The target was an ACT domain-containing protein from Leptospira.

Target sequence, possibly a single domain of the protein: MIQFHYKENGGFYTVTLKTSETAPGTLHKMVKAMFFMGWEIVSGDIETIEEDGQFYSYDIFTLKSEETDSKIKASKLGVLMSSVFTDDFVLEEIIHHSSEIDLRNTFHLSADSRLEFEDVEFATRTKFSLEAPDRKGLLYFVTGVLKENGINIHSAKIRTDQTGNRAQDTFILSDTKGVGFAGTSLEDRVSRNILEISLNSSWK

Starting minibinder sequence: DKEKLKKMTEKLISLAREAGFDDLAAQVRKKLQKDGEIDPKELMRFIIIALLRVDDDDKEAYKSLLKLFNDVQEFIEEMKK

A model of the two together, with the target as the first chain:
Amino acid sequence: MIQFHYKENGGFYTVTLKTSETAPGTLHKMVKAMFFMGWEIVSGDIETIEEDGQFYSYDIFTLKSEETDSKIKASKLGVLMSSVFTDDFVLEEIIHHSSEIDLRNTFHLSADSRLEFEDVEFATRTKFSLEAPDRKGLLYFVTGVLKENGINIHSAKIRTDQTGNRAQDTFILSDTKGVGFAGTSLEDRVSRNILEISLNSSWK
Amino acid sequence: DKEKLKKMTEKLISLAREAGFDDLAAQVRKKLQKDGEIDPKELMRFIIIALLRVDDDDKEAYKSLLKLFNDVQEFIEEMKK
């Protein structure tokens, strides 16, 4: 079940999502949908909450687009979110008709990007800190790598620096066993995948 | 019930043709003719595709399809009772 709400504030759209989908790849699907619908993610606050013994993802995004009136575009995002976790066919149709194309051939993470992994909460979690030039599709790319490696995202803060030019994102993660992975081969693989691989529609 | 689902399916065919989505309308018509009805979940899939194809400037087409989306969503939720 997904609850979706949006509110416009001066050309920005605050989007709130609450879903019982908390498996690895949940954030990636949301961000993929936003990217292919042509939204730029300005900021985000991703949390895992518990209500009545049930876990939920509770996510707040600030989005913008190049269009001055994006109300129908925001409504379309809500329509898409109602089905994205239960029907991959709809997401594939968006990709086929999107003006947002082919990250494999165009997205390159710059050499001045910084990744830091630190086990926290008694090694039950890993804090992953990313600093990189702020580019459309960065979060879609990064969350794709996390999904490919079965990494669970418990929370995240998606931010930019004071200049607005560099992403400063922080994620609280666990591996497939539900524990931290700093200093392990999994960290090495994630780091290489983020820094060395240009990815495109392979995350379908 | 089956009659309500058939009416909603025929409404989608009409709205898709009005919006210029003849390929989508034909696909839905073919499934309706073959099976006598369309699965509500599959009907919802076609409605979502139509909504996403509609030009952002065509507010009347979007509004009509969105109403149908909500109607089918309510139908699906009532089936869970």
């Amino acid at each position: 079940m997904i609850q979706f709400h949006y509110k416009e504030n001066g050309g920005f759209y605050t989007v709130t999502l609450k879903t019982s989908e908390t498996a690895p790849g949940t954030l990636h699907k949301m961000v993929k949908a936003m990217f292919f619908m042509g939204w730029e993610i300005v900021s985000g606050d991703i949390e895992t909450i518990e209500e009545d013994g049930q876990f939920y993802s509770y996510d707040i995004f600030t989005l913008k687009s190049e269009e001055t009136d994006s109300k129908i575009k925001a409504s379309k995002l809500g329509v898409l979110m109602s089905s994205v976790f239960t029907d991959d066919f709809v997401l594939e149709e968006i990709i086929h008709h999107s003006s947002e194309i082919d990250l494999r051939n165009t997205f390159h993470l710059s050499a001045d990007s910084r990744l830091e992994f630190e086990d926290v909460e008694f090694a039950t979690r890993t804090k992953f800190s990313l600093e990189a030039p702020d580019r459309k599709g960065l979060l879609y790319f990064v969350t794709g790598v996390l999904k490919e490696n079965g990494i669970n995202i418990h929370s995240a803060k998606i931010r930019t620096d004071q200049t607005g030019n560099r992403a400063q994102d922080t994620f609280i993660l666990s591996d497939t066993k539900g524990v931290g992975f700093a200093g392990t081969s999994l960290e090495d693989r994630v780091s290489r995948n983020i820094l060395e691989i240009s990815l495109n529609s392979s995350w379908k | 019930d089956k009659e309500k689902l058939k009416k909603m399916t025929e409404k989608l065919i009409s709205l898709a043709r009005e919006a210029g989505f003849d390929d989508l309308a034909a696909q839905v018509r073919k499934k309706l003719q073959k099976d006598g009805e369309i699965d509500p979940k599959e009907l919802m899939r076609f409605i979502i595709i139509a909504l996403l194809r509609v030009d952002d400037d065509d507010k009347e087409a979007y509004k009509s399809l969105l109403k149908l989306f909500n109607d089918v969503q309510e139908f699906i939720e009532e089936m869970k009772k």

Every structure and every judgment of binding here came from computation rather than experimental measurement.

## Variant 1: p.Lys41Arg

In the predictions, p.Lys41Arg looked like a wash, and the starting design remained the running best. Neither lysine nor arginine made a steady target contact from this position in binder helix 3, so the exchange of positive side chains probably had little to alter.

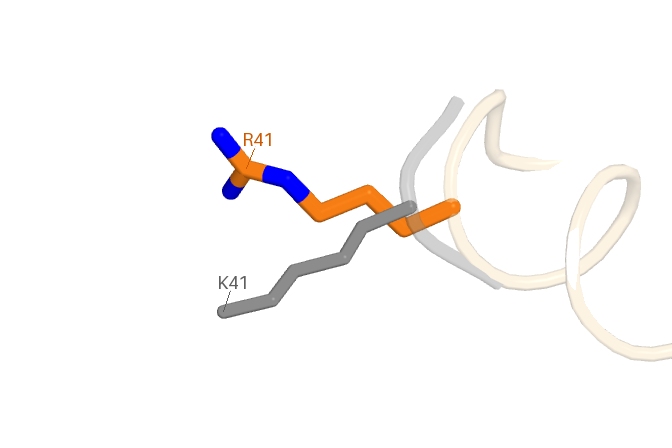
The p.Lys41Arg site, with the old side chain gray and the new one orange; target residues, blue in close-ups, were too distant to be drawn. Each close-up shows one of several predicted models, with close polar atoms joined by dashes; only those that persist from model to model count as bonds in the text.

## Variant 2: p.Leu66Asp

The substitution p.Leu66Asp in binder helix 4 strongly disfavored predicted binding. Leucine had only grazed target Ser75 and Val79. Aspartate made no steady contact, and binder Tyr62 lost its hydrogen bond to the backbone of target Lys76. The leucine may have supported neighboring interface residues in a way that a short, charged side chain could not.

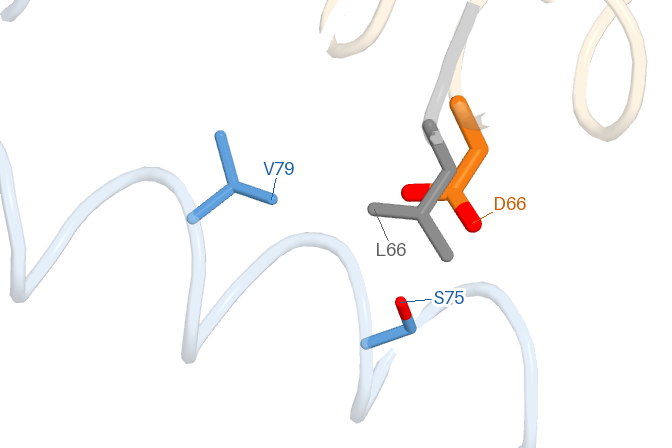
The p.Leu66Asp substitution beside target Ser75 and Val79.

## Variant 3: p.Leu51Phe

Modelled binding dropped sharply with p.Leu51Phe. Leucine in binder helix 3 had rested against target Val79, whereas the variant could not be placed reliably on the target. The larger, rigid ring may not have fitted the space, although there were no dependable new contacts to confirm this.

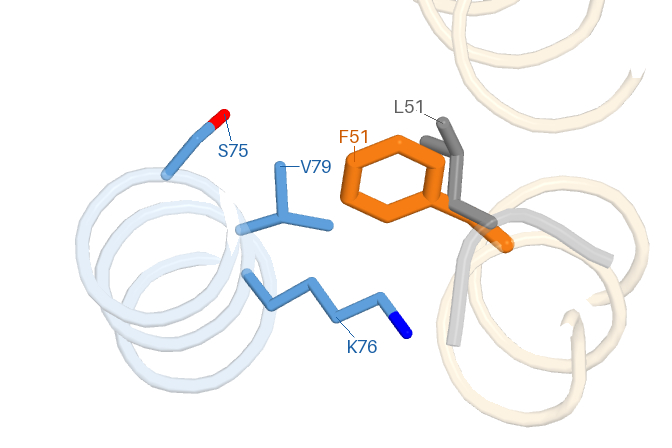
The p.Leu51Phe substitution with target Ser75, Lys76 and Val79.

## Variant 4: p.Val54Asp

For p.Val54Asp, predicted affinity was far lower than for the running best. Val54, in the binder loop between helices 3 and 4, had hydrogen-bonded through its backbone to target Lys76. The variant had no well-defined binding arrangement. Since aspartate offers the same backbone groups, its charge or conformational preferences may have disturbed this already acidic loop.

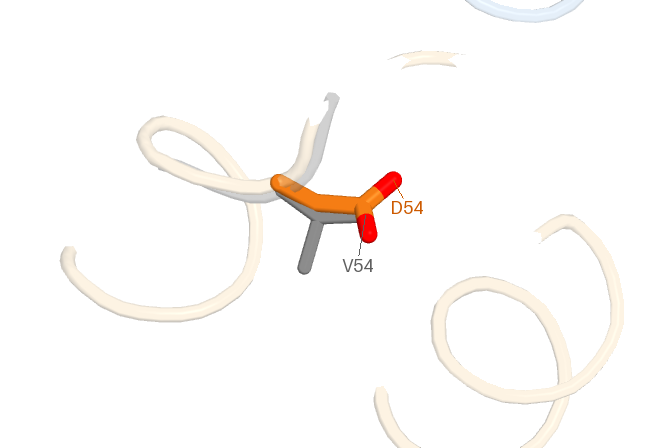
The p.Val54Asp site, with no target residue near enough to be drawn.

## Variant 5: p.Ile48Leu

With p.Ile48Leu, computed binding came out weaker than for the running best. Both isomers lay against target Val79 and Val90 from binder helix 3, and the variant even gained a salt bridge between binder Arg53 and target Glu93. The contacts did not explain the loss.

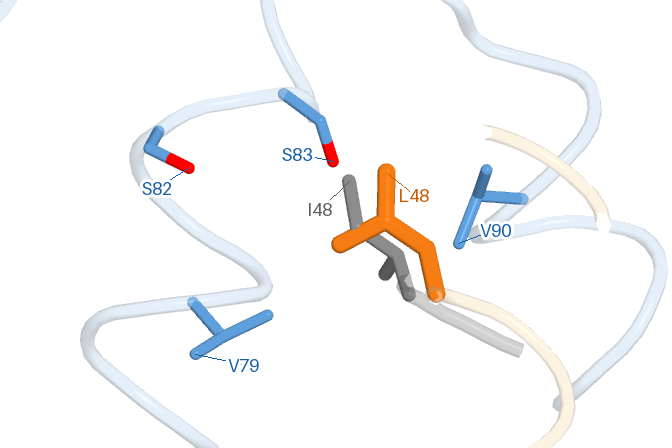
The p.Ile48Leu substitution among target Val79, Ser82, Ser83 and Val90.

## Variant 6: p.Leu51Lys

The p.Leu51Lys variant looked like a large step backward in the predictions. The leucine's hydrophobic contact with target Val79 gave way to an uncertain placement of the whole binder. Burying a charge is costly, and together with the phenylalanine result, this suggested that the site needed both leucine's shape and its nonpolar character.

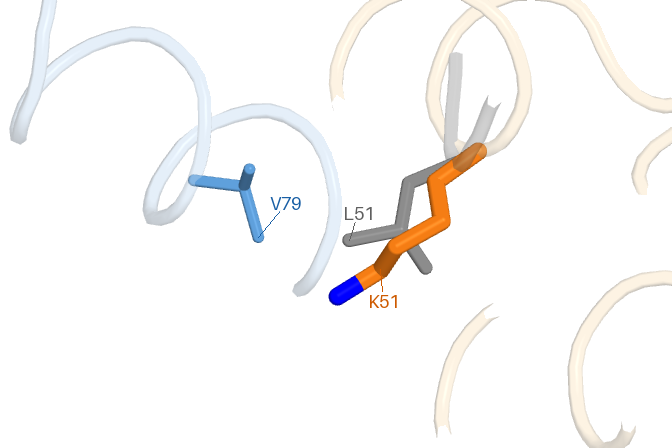
The p.Leu51Lys substitution next to target Val79.

## Variant 7: p.Asp56Tyr

Within the binder loop, p.Asp56Tyr weighed heavily against predicted binding. Aspartate had formed a salt bridge with target Lys76, despite lying near the like charge of target Glu67. Tyrosine merely brushed target Glu67, Ile72, Lys73 and Lys76. The lost ion pair apparently mattered more than any relief from repulsion.

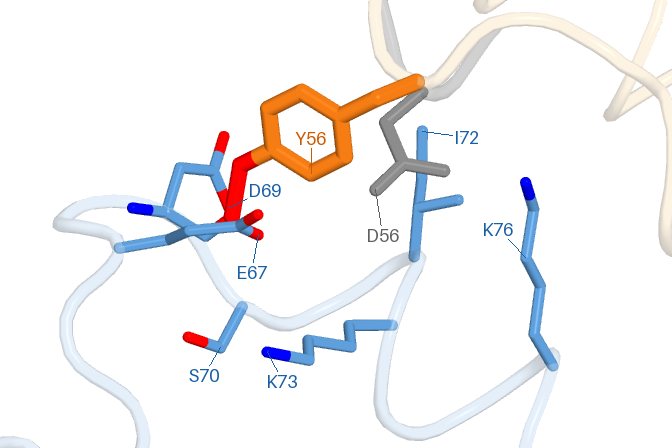
The p.Asp56Tyr substitution with nearby target residues, including Glu67, Ile72, Lys73 and Lys76.

## Variant 8: p.Ile48Val

Given p.Ile48Val, modelled binding stayed about level, and the substitution was not carried forward. The shorter valine kept the contact with target Val79 but gave up the one with target Val90. Valine shares isoleucine's branching at the beta carbon, which leucine lacks, so shape near the backbone may have counted for more than reach.

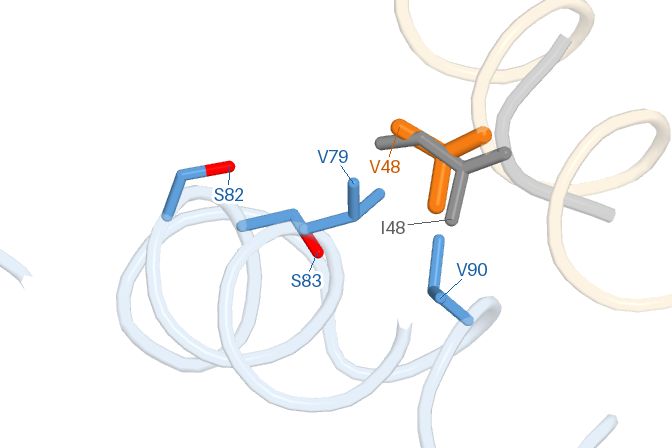
The p.Ile48Val substitution among target Val79, Ser82, Ser83 and Val90.

## Variant 9: p.Lys59Pro

Variant p.Lys59Pro had lower predicted affinity than the running best. Lysine in binder helix 4 had leaned on target Ile72, which proline hardly reached. The long hydrocarbon stem of lysine probably supplied useful packing, and proline's constrained backbone may also have altered the helix.

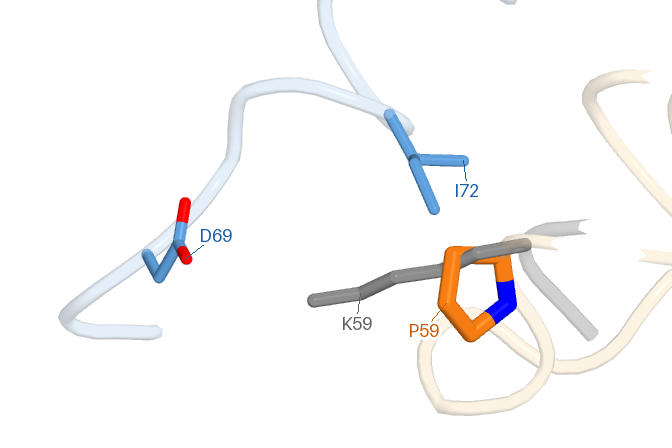
The p.Lys59Pro substitution near target Asp69 and Ile72.

## Variant 10: p.Arg45Ile

With p.Arg45Ile, binding was computed to be weaker than for the running best. Arginine in binder helix 3 had made a salt bridge with target Asp87 and lain against target Phe89. Isoleucine kept only the latter contact, while the binder shifted and brought its Ile49 against target His97. That packing seemingly did not repay the lost charge pairing.

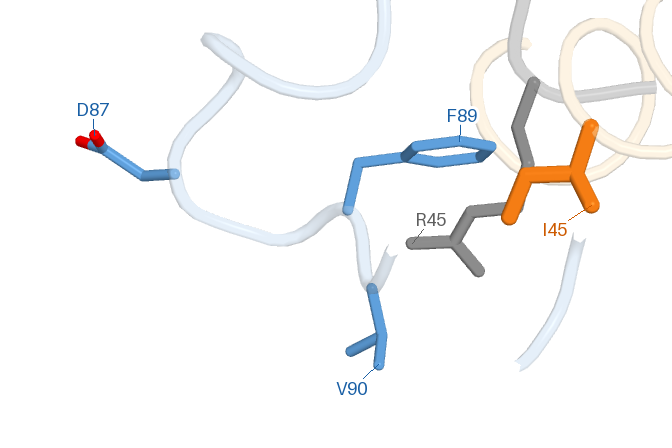
The p.Arg45Ile substitution with target Asp87, Phe89 and Val90.

## Variant 11: p.Leu52Tyr

As modelled, p.Leu52Tyr looked like a step backward. Leucine in binder helix 3 had nestled against target Met37, Lys76 and Ile94. Tyrosine retained the Met37 and Ile94 contacts and the backbone hydrogen bond to Lys76, but lost the packing against that lysine. A flat ring probably followed this surface less closely than a branched aliphatic chain.

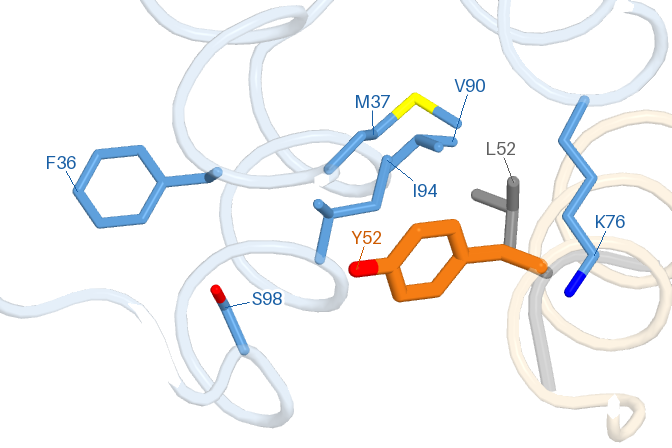
The p.Leu52Tyr substitution with surrounding target residues, including Met37, Lys76 and Ile94.

## Variant 12: p.Tyr62Trp

In binder helix 4, p.Tyr62Trp greatly disfavored predicted binding. Tyrosine had lain across target Ile72, Ser75 and Lys76, hydrogen-bonding to Ser75 and to the Lys76 backbone. Tryptophan touched the same residues without those bonds, and binder Lys59 lost its contact with target Ile72. Aromatic bulk was apparently no substitute for a well-placed hydroxyl.

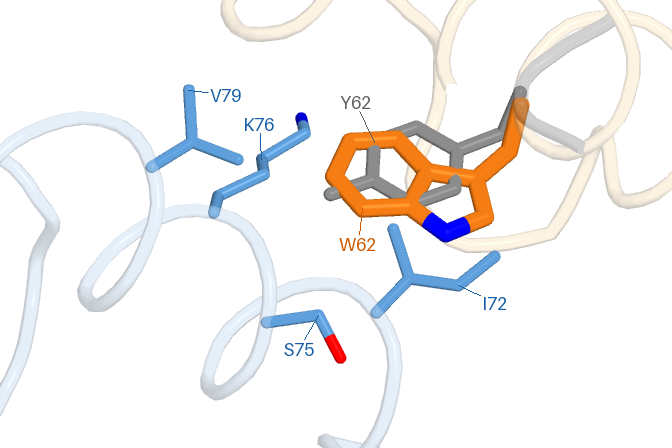
The p.Tyr62Trp substitution facing target Ile72, Ser75, Lys76 and Val79.

## Variant 13: p.Phe69Ile

Expected binding fell with p.Phe69Ile. Phenylalanine had reached from binder helix 4 to target Val79, whereas isoleucine found no lasting contact. The hydrogen bond from binder Tyr62 to the backbone of target Lys76 also disappeared, suggesting that the ring had helped seat the helix against the target.

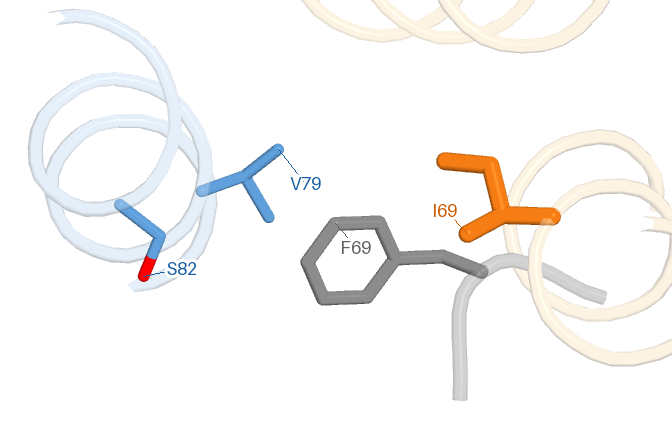
The p.Phe69Ile substitution near target Val79 and Ser82.

## Variant 14: p.Arg45Phe

Predicted affinity was higher for p.Arg45Phe, which replaced the starting design as the running best. Phenylalanine gave up the salt bridge to target Asp87 but kept the contact with target Phe89 and added target Glu93, Ile94 and His97. Its broad ring probably compensated for the lost ion pair as the smaller isoleucine had not.

The binder also shifted. Its Lys41 and Met44 settled against target Phe89, and Lys41 hydrogen-bonded to the backbone of target Asp87. Meanwhile, binder Ile48 left target Val79, and binder Leu52 left target Ile94. The gain may therefore have reflected the new seating as well as the ring's own contacts.

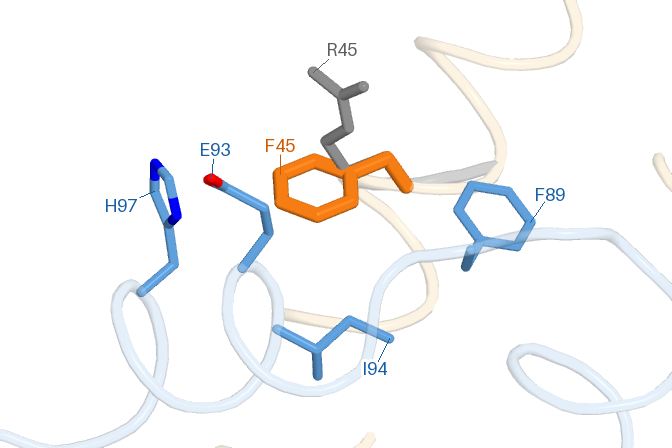
The p.Arg45Phe substitution, with the old binder laid onto the new pose, beside target Phe89, Glu93, Ile94 and His97.

## Variant 15: p.Val54Lys

With p.Val54Lys, modelled binding came out weaker than for the new running best. The backbone hydrogen bond to target Lys76 persisted, and binder Asp56 gained contact with target Ile72, so the contacts left the decline unexplained. As both aspartate and lysine had fared worse here, the loop may have preferred a compact, uncharged residue.

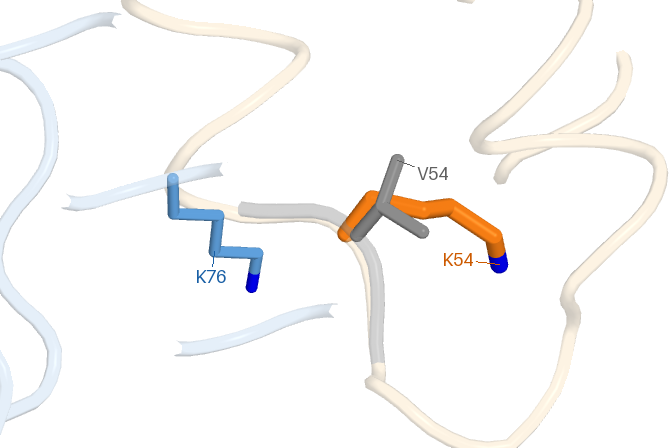
The p.Val54Lys substitution beside target Lys76.

## Variant 16: p.Tyr62Leu

The p.Tyr62Leu variant looked like a major setback for predicted binding. Tyrosine had combined packing and hydrogen bonding along the target helix bearing Ile72, Ser75 and Lys76, and with leucine no reliable bound arrangement emerged. Taken with the tryptophan result, this suggested that the site depended on a ring of tyrosine's size carrying a hydroxyl.

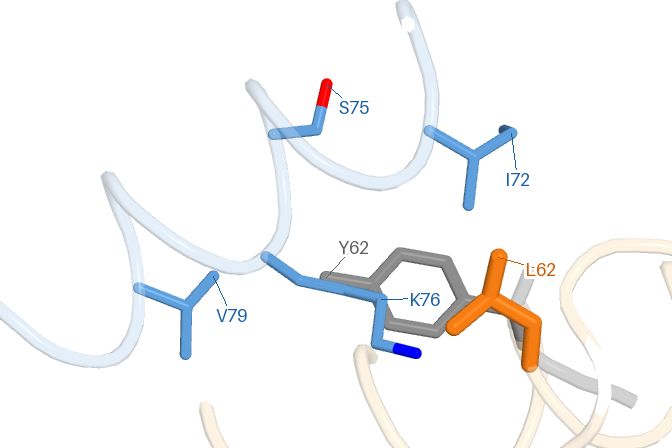
The p.Tyr62Leu substitution facing target Ile72, Ser75, Lys76 and Val79.

## Variant 17: p.Gln73Arg

The substitution p.Gln73Arg in binder helix 4 favored predicted binding and joined p.Arg45Phe in the running best. Glutamine had scarcely reached target Asp87. Arginine formed a salt bridge with it and a hydrogen bond to target Ser82, while binder Met44 also came against Asp87. The longer, positive side chain plausibly helped by pairing with the carboxylate that binder Arg45 had once engaged.

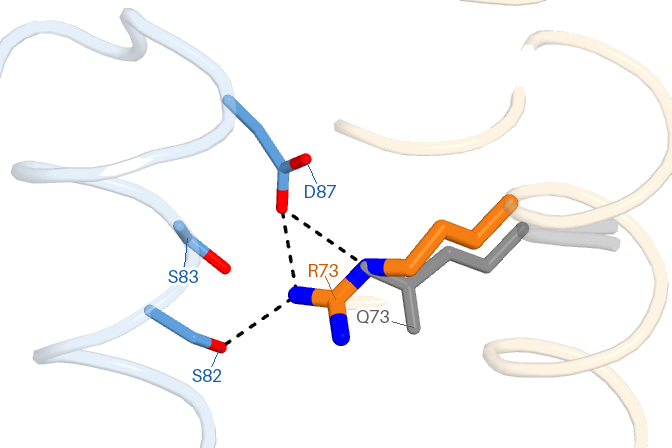
The p.Gln73Arg substitution with target Ser82, Ser83 and Asp87.

## Variant 18: p.Leu66Ala

Computed binding dropped with p.Leu66Ala, and the running best was retained. Leucine's light contacts with target Ser75 and Val79 were lost with alanine. Because this neutral truncation also hurt, charge was probably not the whole reason for the earlier aspartate result, and hydrophobic bulk seemed to matter in itself.

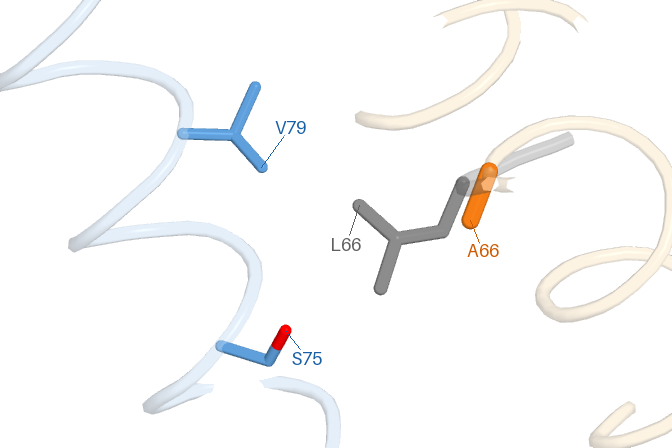
The p.Leu66Ala substitution beside target Ser75 and Val79.

## The final design

The best design overall carried p.Arg45Phe and p.Gln73Arg. It was predicted to bind far better than the starting design, and its interface was modelled with confidence.

Final sequence: DKEKLKKMTEKLISLAREAGFDDLAAQVRKKLQKDGEIDPKELMFFIIIALLRVDDDDKEAYKSLLKLFNDVREFIEEMKK

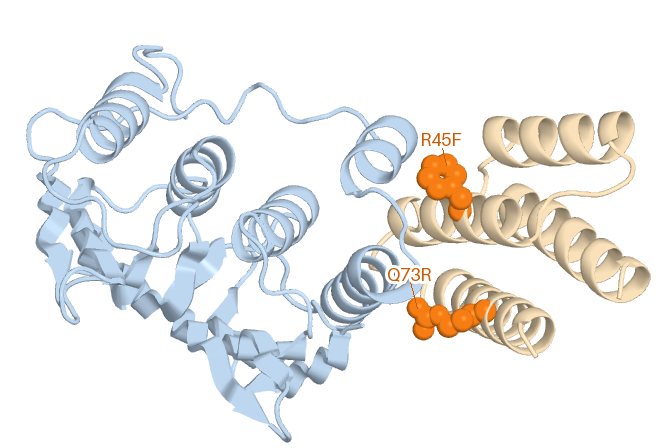
The whole final complex, with the target pale blue, the binder pale orange and the side chains changed by p.Arg45Phe and p.Gln73Arg as orange spheres.

## What the target wanted from a binder

On binder helix 3, the predictions favored an aromatic ring at position 45 against target Phe89, Glu93, Ile94 and His97, a beta-branched residue at 48, and leucines at 51 and 52. Binder Lys41, Met44, Ile49 and Arg53 also contacted the target in the final design, though no alternatives to them were tried in that arrangement. In the binder loop, the preference was for valine at 54 and aspartate at 56, which engaged target Lys76 through a backbone hydrogen bond and a salt bridge, respectively.

On binder helix 4, the predictions favored Lys59 beside target Asp69 and Ile72, and Tyr62 hydrogen-bonded to target Ser75 and the Lys76 backbone. Farther along, they favored the hydrophobic bulk of binder Leu66 and Phe69 near target Val79, and a long, positive side chain at 73 to reach target Ser82 and Asp87.

The predictions argued against charge at binder positions 51, 54 and 66, larger aromatic residues at 51, 52, 56 and 62, isoleucine at 45, leucine at 48, proline at 59, and smaller side chains at 62, 66 and 69. The favored binder kept its close fit along the target helix from Ile72 to Val79, while adding aromatic packing near target Phe89 and a charge partner for target Asp87.